The surface this nanobody covers on the SoxXA-binding protein from Gammaproteobacteria is mostly helical, with loops contributing alongside. It mixes aromatic and aliphatic side chains with polar, acidic and basic ones. All structures and binding effects described here are computed rather than measured.

Target sequence: MKKLIPIIGLSLMLTGLAQASDDALKAAYESELQETQAAVEKAASVGGEWRDIRWKKSKKKFLPNAIKAAKAGDYVKALNLLDIAKFQAIAGYKQAMAQKNAGPRF

Starting nanobody: QLQLVESGGGLVQAGGSMRLSCAASGSGSTVVSGWHRQAPGKQRELVAAISGETTVYDDSVKGRFTISRDNTKNTVYLQMNSLKVEDTAVYYCARLLSRKSGILYWGQGTQVTVSS

Modelled complex:
């Protein structure tokens, strides 16, 4: 440790703590992004991808808006939007699978 | 296992208000709570969802509906104001319990009928 002014030491410790927290949030975001994208593709493969996840004409576009929030440095909002996108992908997948099992008609 | 029970539905005049409740019993944390609706002959659609402090709404209900939760009662609400005939549907609550397992629970649904 350098024998420097305490103010400099405090600034370095605070900066280091902020960097470590931001790196952890970024890593969580990148992991959840990959998993959410996989869930969306799984829903799409059975016709269960609901339009609000990423369809360009939807104003909600949960997945693109999560990526936008992360680019702006708001990883908490990005993670919350990924959770909503994953929620929609899982719900859409299960609805599509239930419709297949119900049969086409009489 | 988590069980979700909707209540508060019924018949209401256009322009009126109604609050739906979704009480959960059982154990488990929740990462997303949401309300969906299904009108006759239509696919189920998202009405509102909440994750952390983030809320999202369908454009057709934005400004009229509010999702909220009371963690002490393990209950999620949908306040519906300025109701329209096109809001008529069965309303379902749903929860995603874990990011990793993808465990998703649905309520049985509650009918909302808006008459002109």
């Amino acid at each position: 440790m350098k024998k420097l002014i305490p103010i400099i030491g405090l600034s370095l410790m605070l900066t280091g703590l902020a960097q470590a927290s931001d790196d952890a949030l970024k890593a969580a975001y990148e992991s959840e992004l990959q998993e959410t994208q996989a869930a969306v593709e799984k829903a799409a493969s059975v016709g269960g991808e609901w339009r609000d996840i990423r369809w360009k004409k939807s104003k909600k576009k949960f997945l693109p808006n999560a990526i936008k929030a992360a680019k702006a440095g708001d990883y908490v909002k990005a993670l919350n939007l990924l959770d909503i996108a994953k929620f929609q992908a899982i719900a859409g997948y299960k609805q599509a699978m239930a419709q297949k099992n119900a049969g086409p008609r009489f | 296992q988590l069980q979700l029970v909707e209540s508060g539905g019924g018949l209401v005049q256009a322009g009126g208000s109604m609050r739906l409740s979704c009480a959960a019993s059982g154990s488990g944390s929740t990462v997303v709570s949401g309300w969906h609706r299904q009108a006759p002959g239509k696919q189920r659609e998202l009405v509102a969802a909440i994750s952390g402090e983030t809320t999202v709404y369908d454009d057709s209900v934005k400004g009229r509906f509010t999702i909220s939760r009371d963690n002490t009662k393990n209950t999620v609400y949908l306040q519906m104001n300025s109701l329209k005939v096109e809001d008529t549907a069965v309303y379902y609550c749903a929860r995603l319990l874990s990011r990793k397992s993808g465990i998703l629970y649905w309520g049985q649904g509650t009918q909302v009928t808006v008459s002109s």

Residues are numbered sequentially along each chain, without an antibody numbering scheme. Each step is compared with the working design, the best variant up to that point, which at first is the starting nanobody.

The first step is K100->Y, in the binder's third binding loop, CDR3, and predicted binding is much weaker. The lysine lies against target E35 and forms a salt bridge with it. Tyrosine has no positive charge to offer that carboxylate, which probably explains the loss, although the variant cannot be placed reliably on the target.

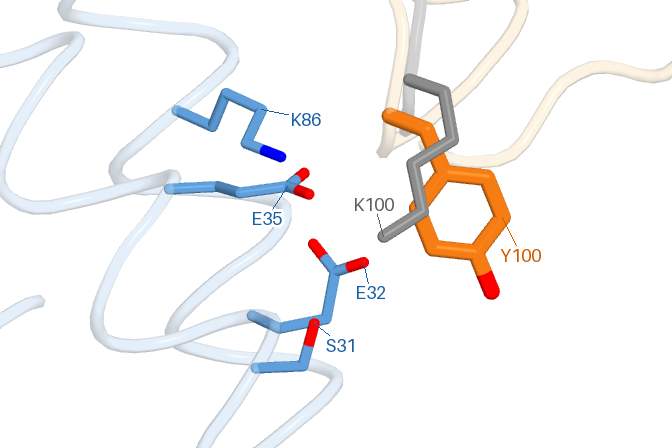
K100->Y overlaid on the earlier design's pose near target E32, E35 and K86, with the old side chain gray, the new one orange and target residues blue. Dashes in these pictures mark polar contacts in a single prediction; the text follows the consensus of the predictions, so the two can differ.

Next door, R99->Y gives a predicted loss. The arginine touches target E32, forms a salt bridge with target D83 and hydrogen-bonds through its backbone to target K86. The tyrosine variant's position is uncertain, but this acidic patch also seems to prefer a positive partner.

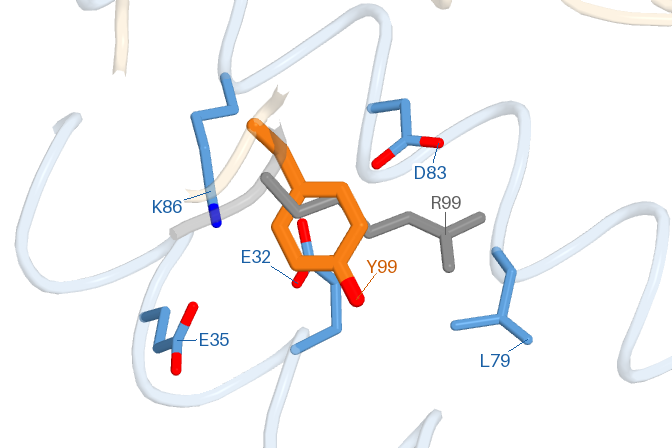
R99->Y with target E32, D83 and K86.

With L104->K, further along CDR3, predicted binding falls sharply. The leucine rests on a hydrophobic patch made by target F87, I90 and A91. No dependable pose emerges for lysine, and the likely cost is burying a charge against side chains that cannot compensate for it.

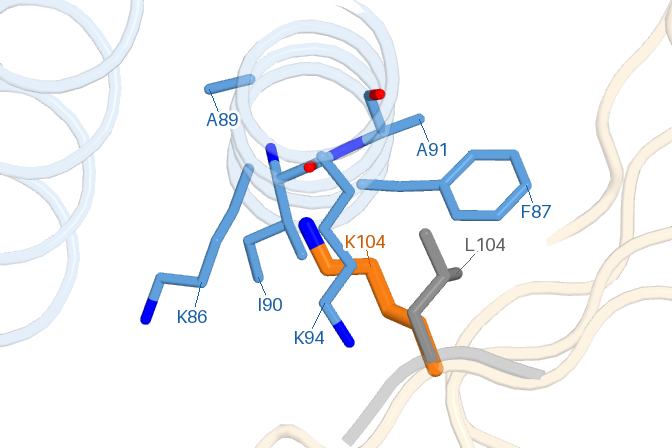
L104->K overlaid on the earlier design's pose, with target F87, I90 and A91.

The CDR1 mutation G34->L brings a large predicted loss. Glycine only grazes target F87, but a position with little contact need not have room to spare. Leucine may crowd the ring or disturb the nanobody's own fold, and the modelled complex is too uncertain to tell which.

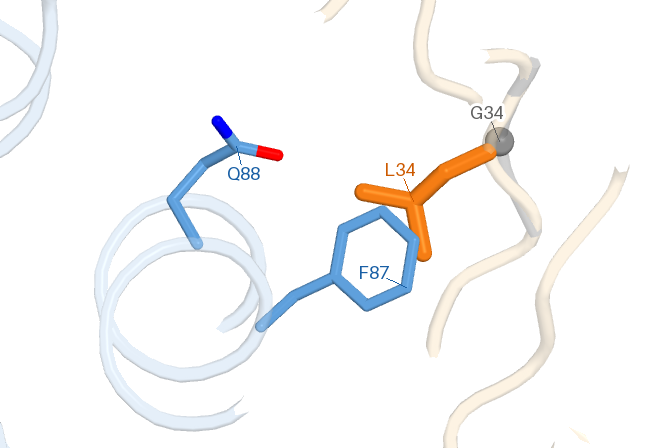
G34->L overlaid on the earlier design's pose, beside target F87 and Q88.

In CDR2, S51->D makes predicted binding weaker. The serine sits against target N80 and I84, hydrogen-bonding to target D83 and, through its backbone, to N80. Aspartate would put a negative charge beside D83, so repulsion is plausible, though there is no trustworthy pose to confirm it.

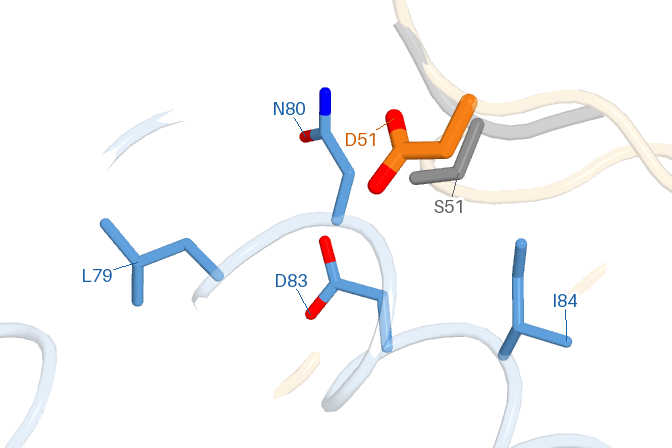
S51->D with target N80, D83 and I84.

At the same position, S51->A leaves predicted binding far weaker. This variant also has no settled placement. Alanine is small and uncharged, so repulsion cannot account for both results. What the two mutations share is removal of the hydroxyl, suggesting that serine's hydrogen bonding matters here.

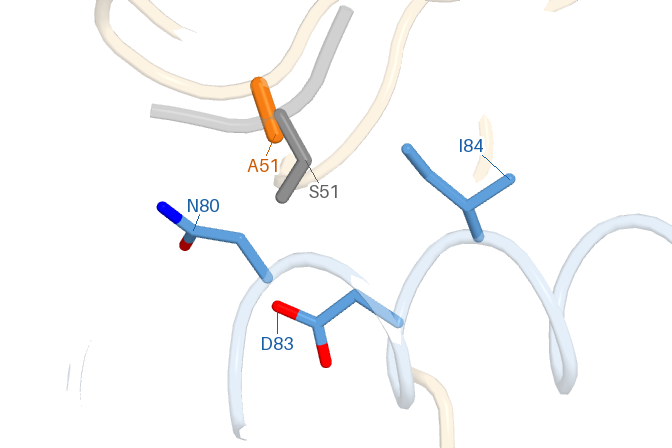
S51->A overlaid on the earlier design's pose, with target N80, D83 and I84.

Back in CDR1, V32->E produces a large predicted loss. Valine nestles against target D83, I84 and F87. Where the glutamate variant would sit is unclear, but the original arrangement would press its charge against hydrophobic side chains and another acid, both probably unfavorable.

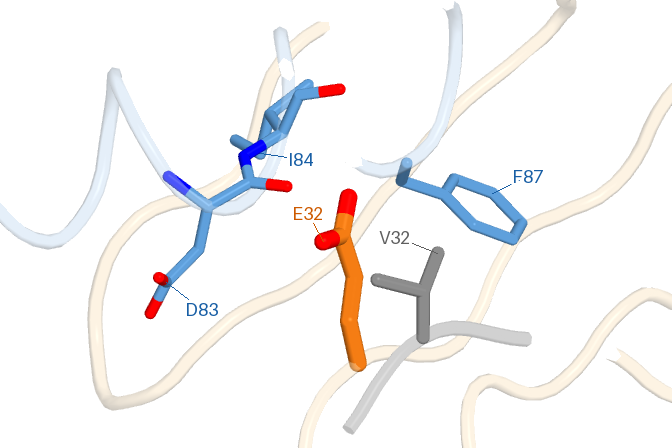
V32->E with target D83, I84 and F87.

The next step pairs G52->P in CDR2 with R95->Y in CDR3, and predicted binding is weaker. Binder G52 only brushes target N80, as binder R95 does target F87, and the variant has no reliable pose. These contacts do not explain the loss, and neither mutation can be blamed alone.

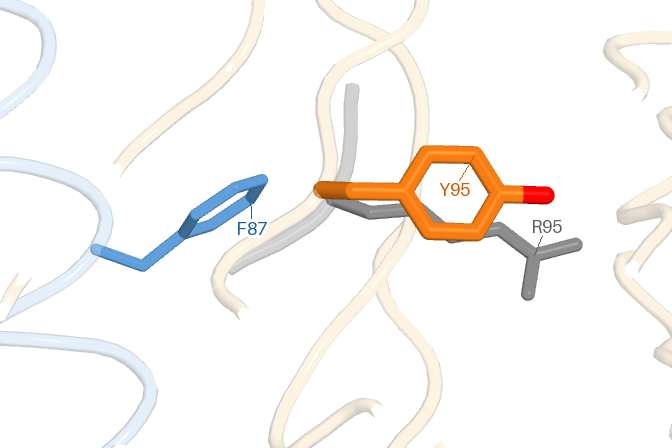
R95->Y beside target F87.

D58->E, in CDR2, leaves predicted binding essentially unchanged. Either acid forms a salt bridge with target K60 while lying near the like charge of target D52. Elsewhere, binder D59 gains a bridge to K60 and binder A49 loses contact with target I84. The chemistry is much the same, and the starting nanobody remains the working design.

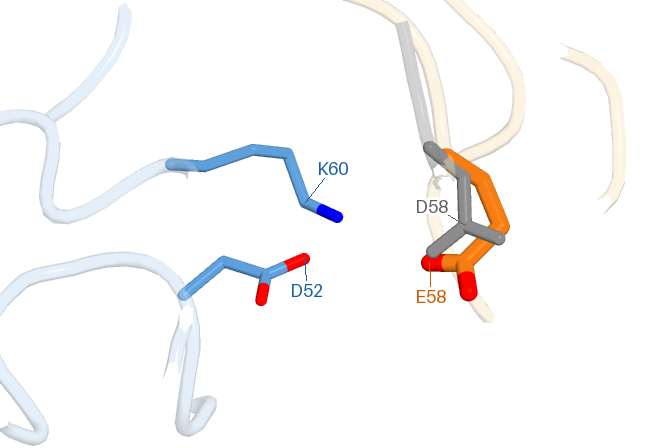
D58->E with target D52 and K60.

A49->Y, also in CDR2, gives a predicted gain. Alanine reaches only target I84, whereas tyrosine spreads across target F62, I84, F87 and Q88 and hydrogen-bonds to Q88. Its ring appears to fill space along a partly aromatic surface. The neighbors adjust: binder H36 gives up its hydrogen bond to Q88, and binder L46 leaves F62 and Q88. Meanwhile, binder S51 bonds to the backbone of target N80, binder V56 meets target K60, and binder D59 pairs with target K59. Y49 joins the working design.

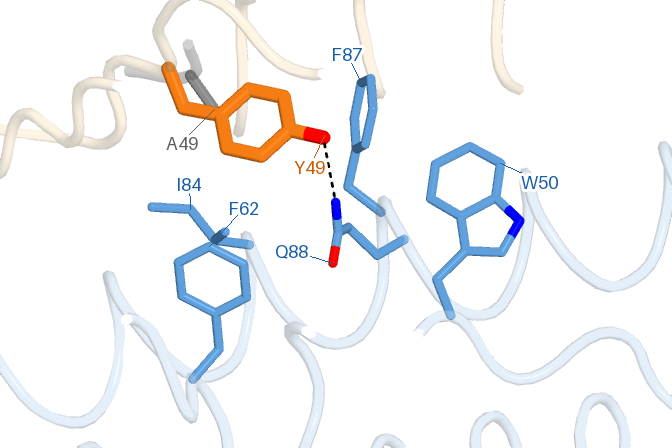
A49->Y with target F62, I84, F87 and Q88.

When V31->L in CDR1 and G102->D in CDR3 are made together, predicted binding is stronger. Leucine contacts target D83, as valine does. The aspartate lies against target I90, where glycine only skims target I90 and K94, and binder L96 now reaches I90 too. Closer packing there may help, but the credit cannot be divided between the mutations. Both are carried forward.

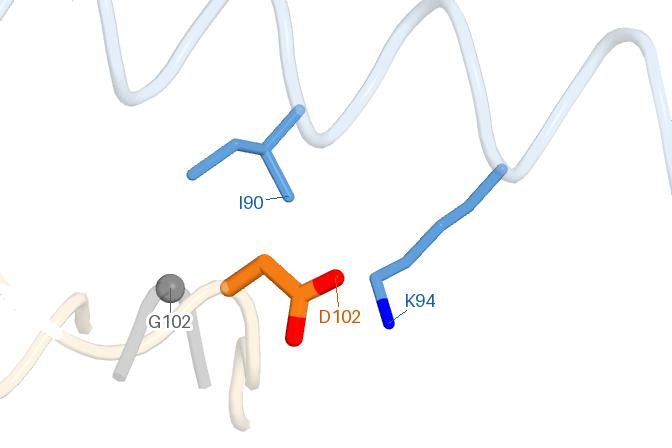
G102->D with target I90 and K94.

In CDR3, I103->Y results in a large predicted loss. Isoleucine has no consistent contact with the target, and tyrosine makes only a glancing one with target K94. The contacts leave a change of this size unexplained.

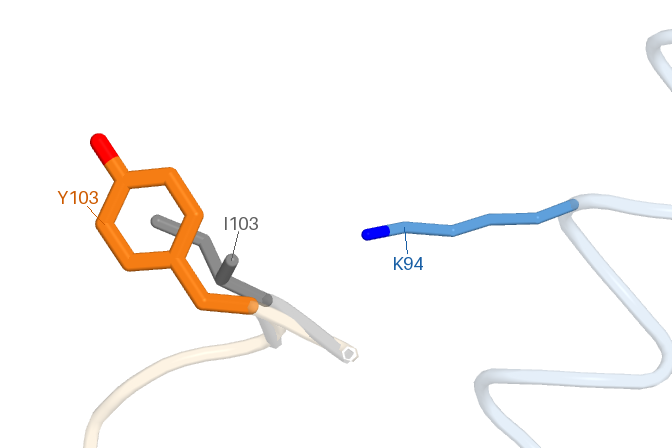
I103->Y beside target K94.

I103->E, at the same site, makes predicted binding stronger. Glutamate has no steady target contact either, but its neighbor, binder D102, now lies against target K94 and forms a salt bridge with it. Position 103 may therefore act indirectly, through loop shape or local charge, which could let different side chains push the outcome in opposite directions. The working design takes on E103.

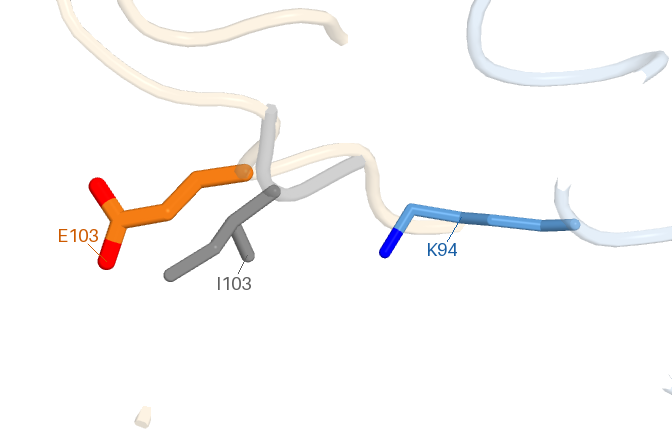
I103->E beside target K94.

A predicted loss follows D102->T. Threonine makes a backbone hydrogen bond to target K94, but gives up the aspartate's salt bridge and its packing against target I90 and K94. This single mutation supports a contribution from D102 itself, probably through charge pairing, and the aspartate stays.

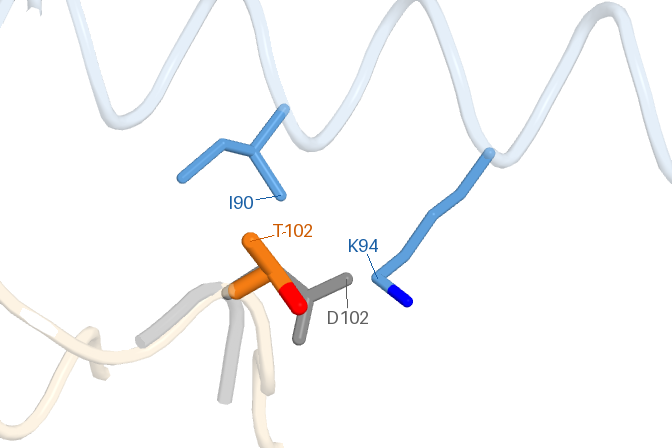
D102->T with target I90 and K94.

After E53->I in CDR2, predicted binding is about level. Both side chains make only faint contact with target N80, which fits a peripheral position that tolerates quite different chemistry. The working design keeps E53.

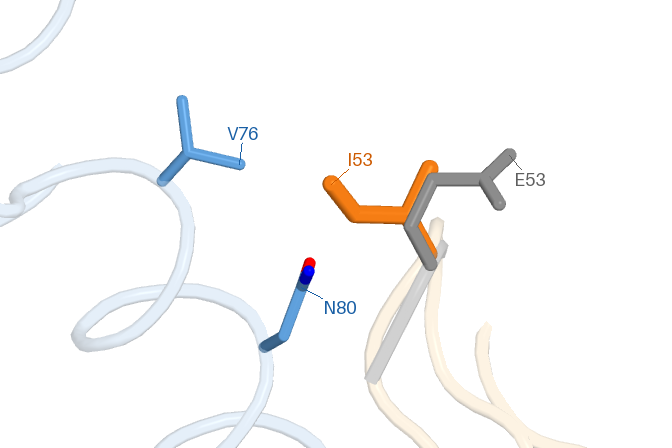
E53->I with target V76 and N80.

Y49->A restores the starting residue in CDR2, and predicted binding hardly moves. Alanine again touches only target I84. Binder S51 loses its bond to the backbone of target N80, and binder D58 and D59 lose their salt bridges. In return, binder H36 and L46 regain target Q88, and binder Q43 hydrogen-bonds to the backbone of target R51. These contacts may compensate, though they do not fully explain why tyrosine helps in the earlier step and matters so little here. Its value seems to depend on the rest of the sequence. The working design retains Y49.

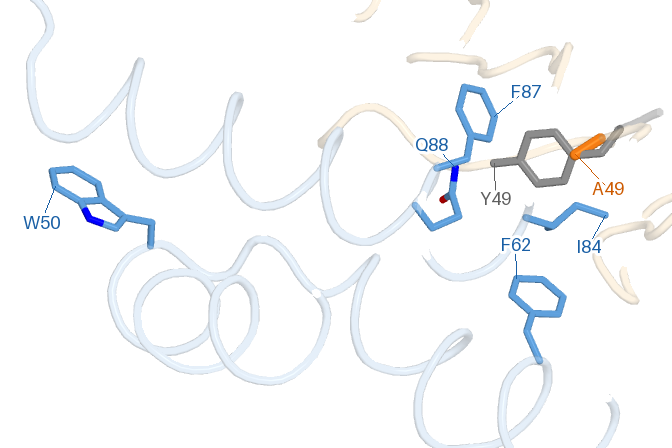
Y49->A with target F62, I84, F87 and Q88.

The best design overall carries V31->L, A49->Y, G102->D and I103->E. Its predicted binding is much stronger than that of the starting nanobody, and its interface is modelled with confidence.

Final nanobody: QLQLVESGGGLVQAGGSMRLSCAASGSGSTLVSGWHRQAPGKQRELVAYISGETTVYDDSVKGRFTISRDNTKNTVYLQMNSLKVEDTAVYYCARLLSRKSDELYWGQGTQVTVSS

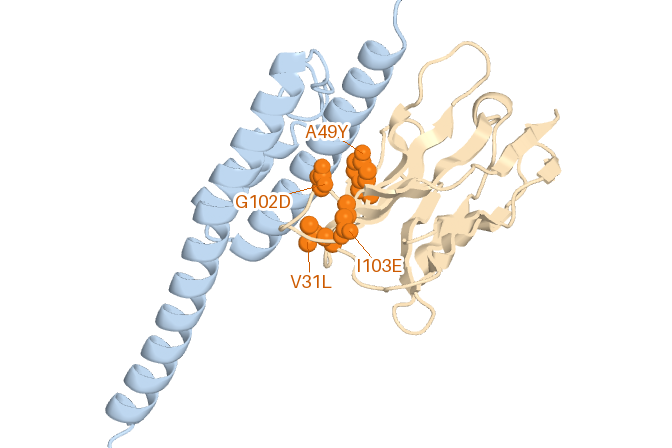
The whole final complex, with the target pale blue, the binder pale orange and side chains that differ from the start as orange spheres.

Against this target, the predictions favor a hydrophobic center with matched charges around it. Binder V32, L96 and L104 cover the patch formed by target I84, F87, I90 and A91, and nonpolar side chains suit these positions. Tyrosine at binder position 49 extends that cover, although alanine does about as well in the final sequence. Nearby, the binder is best served by glycine at 34 and by serine's small hydrogen-bonding side chain at 51.

Around the center, the predictions favor positive residues at binder positions 99 and 100, facing the target's acidic E32, E35 and D83, although K100's salt bridge is seen in the starting complex and not the final one. They also favor aspartate at binder position 102 to pair with target K94, supported by glutamate at 103. The changes to avoid in the binder are a charge at 32 or 104, bulk at 34, loss of the hydroxyl at 51, loss of the charge at 99, 100 or 102, and tyrosine at 103.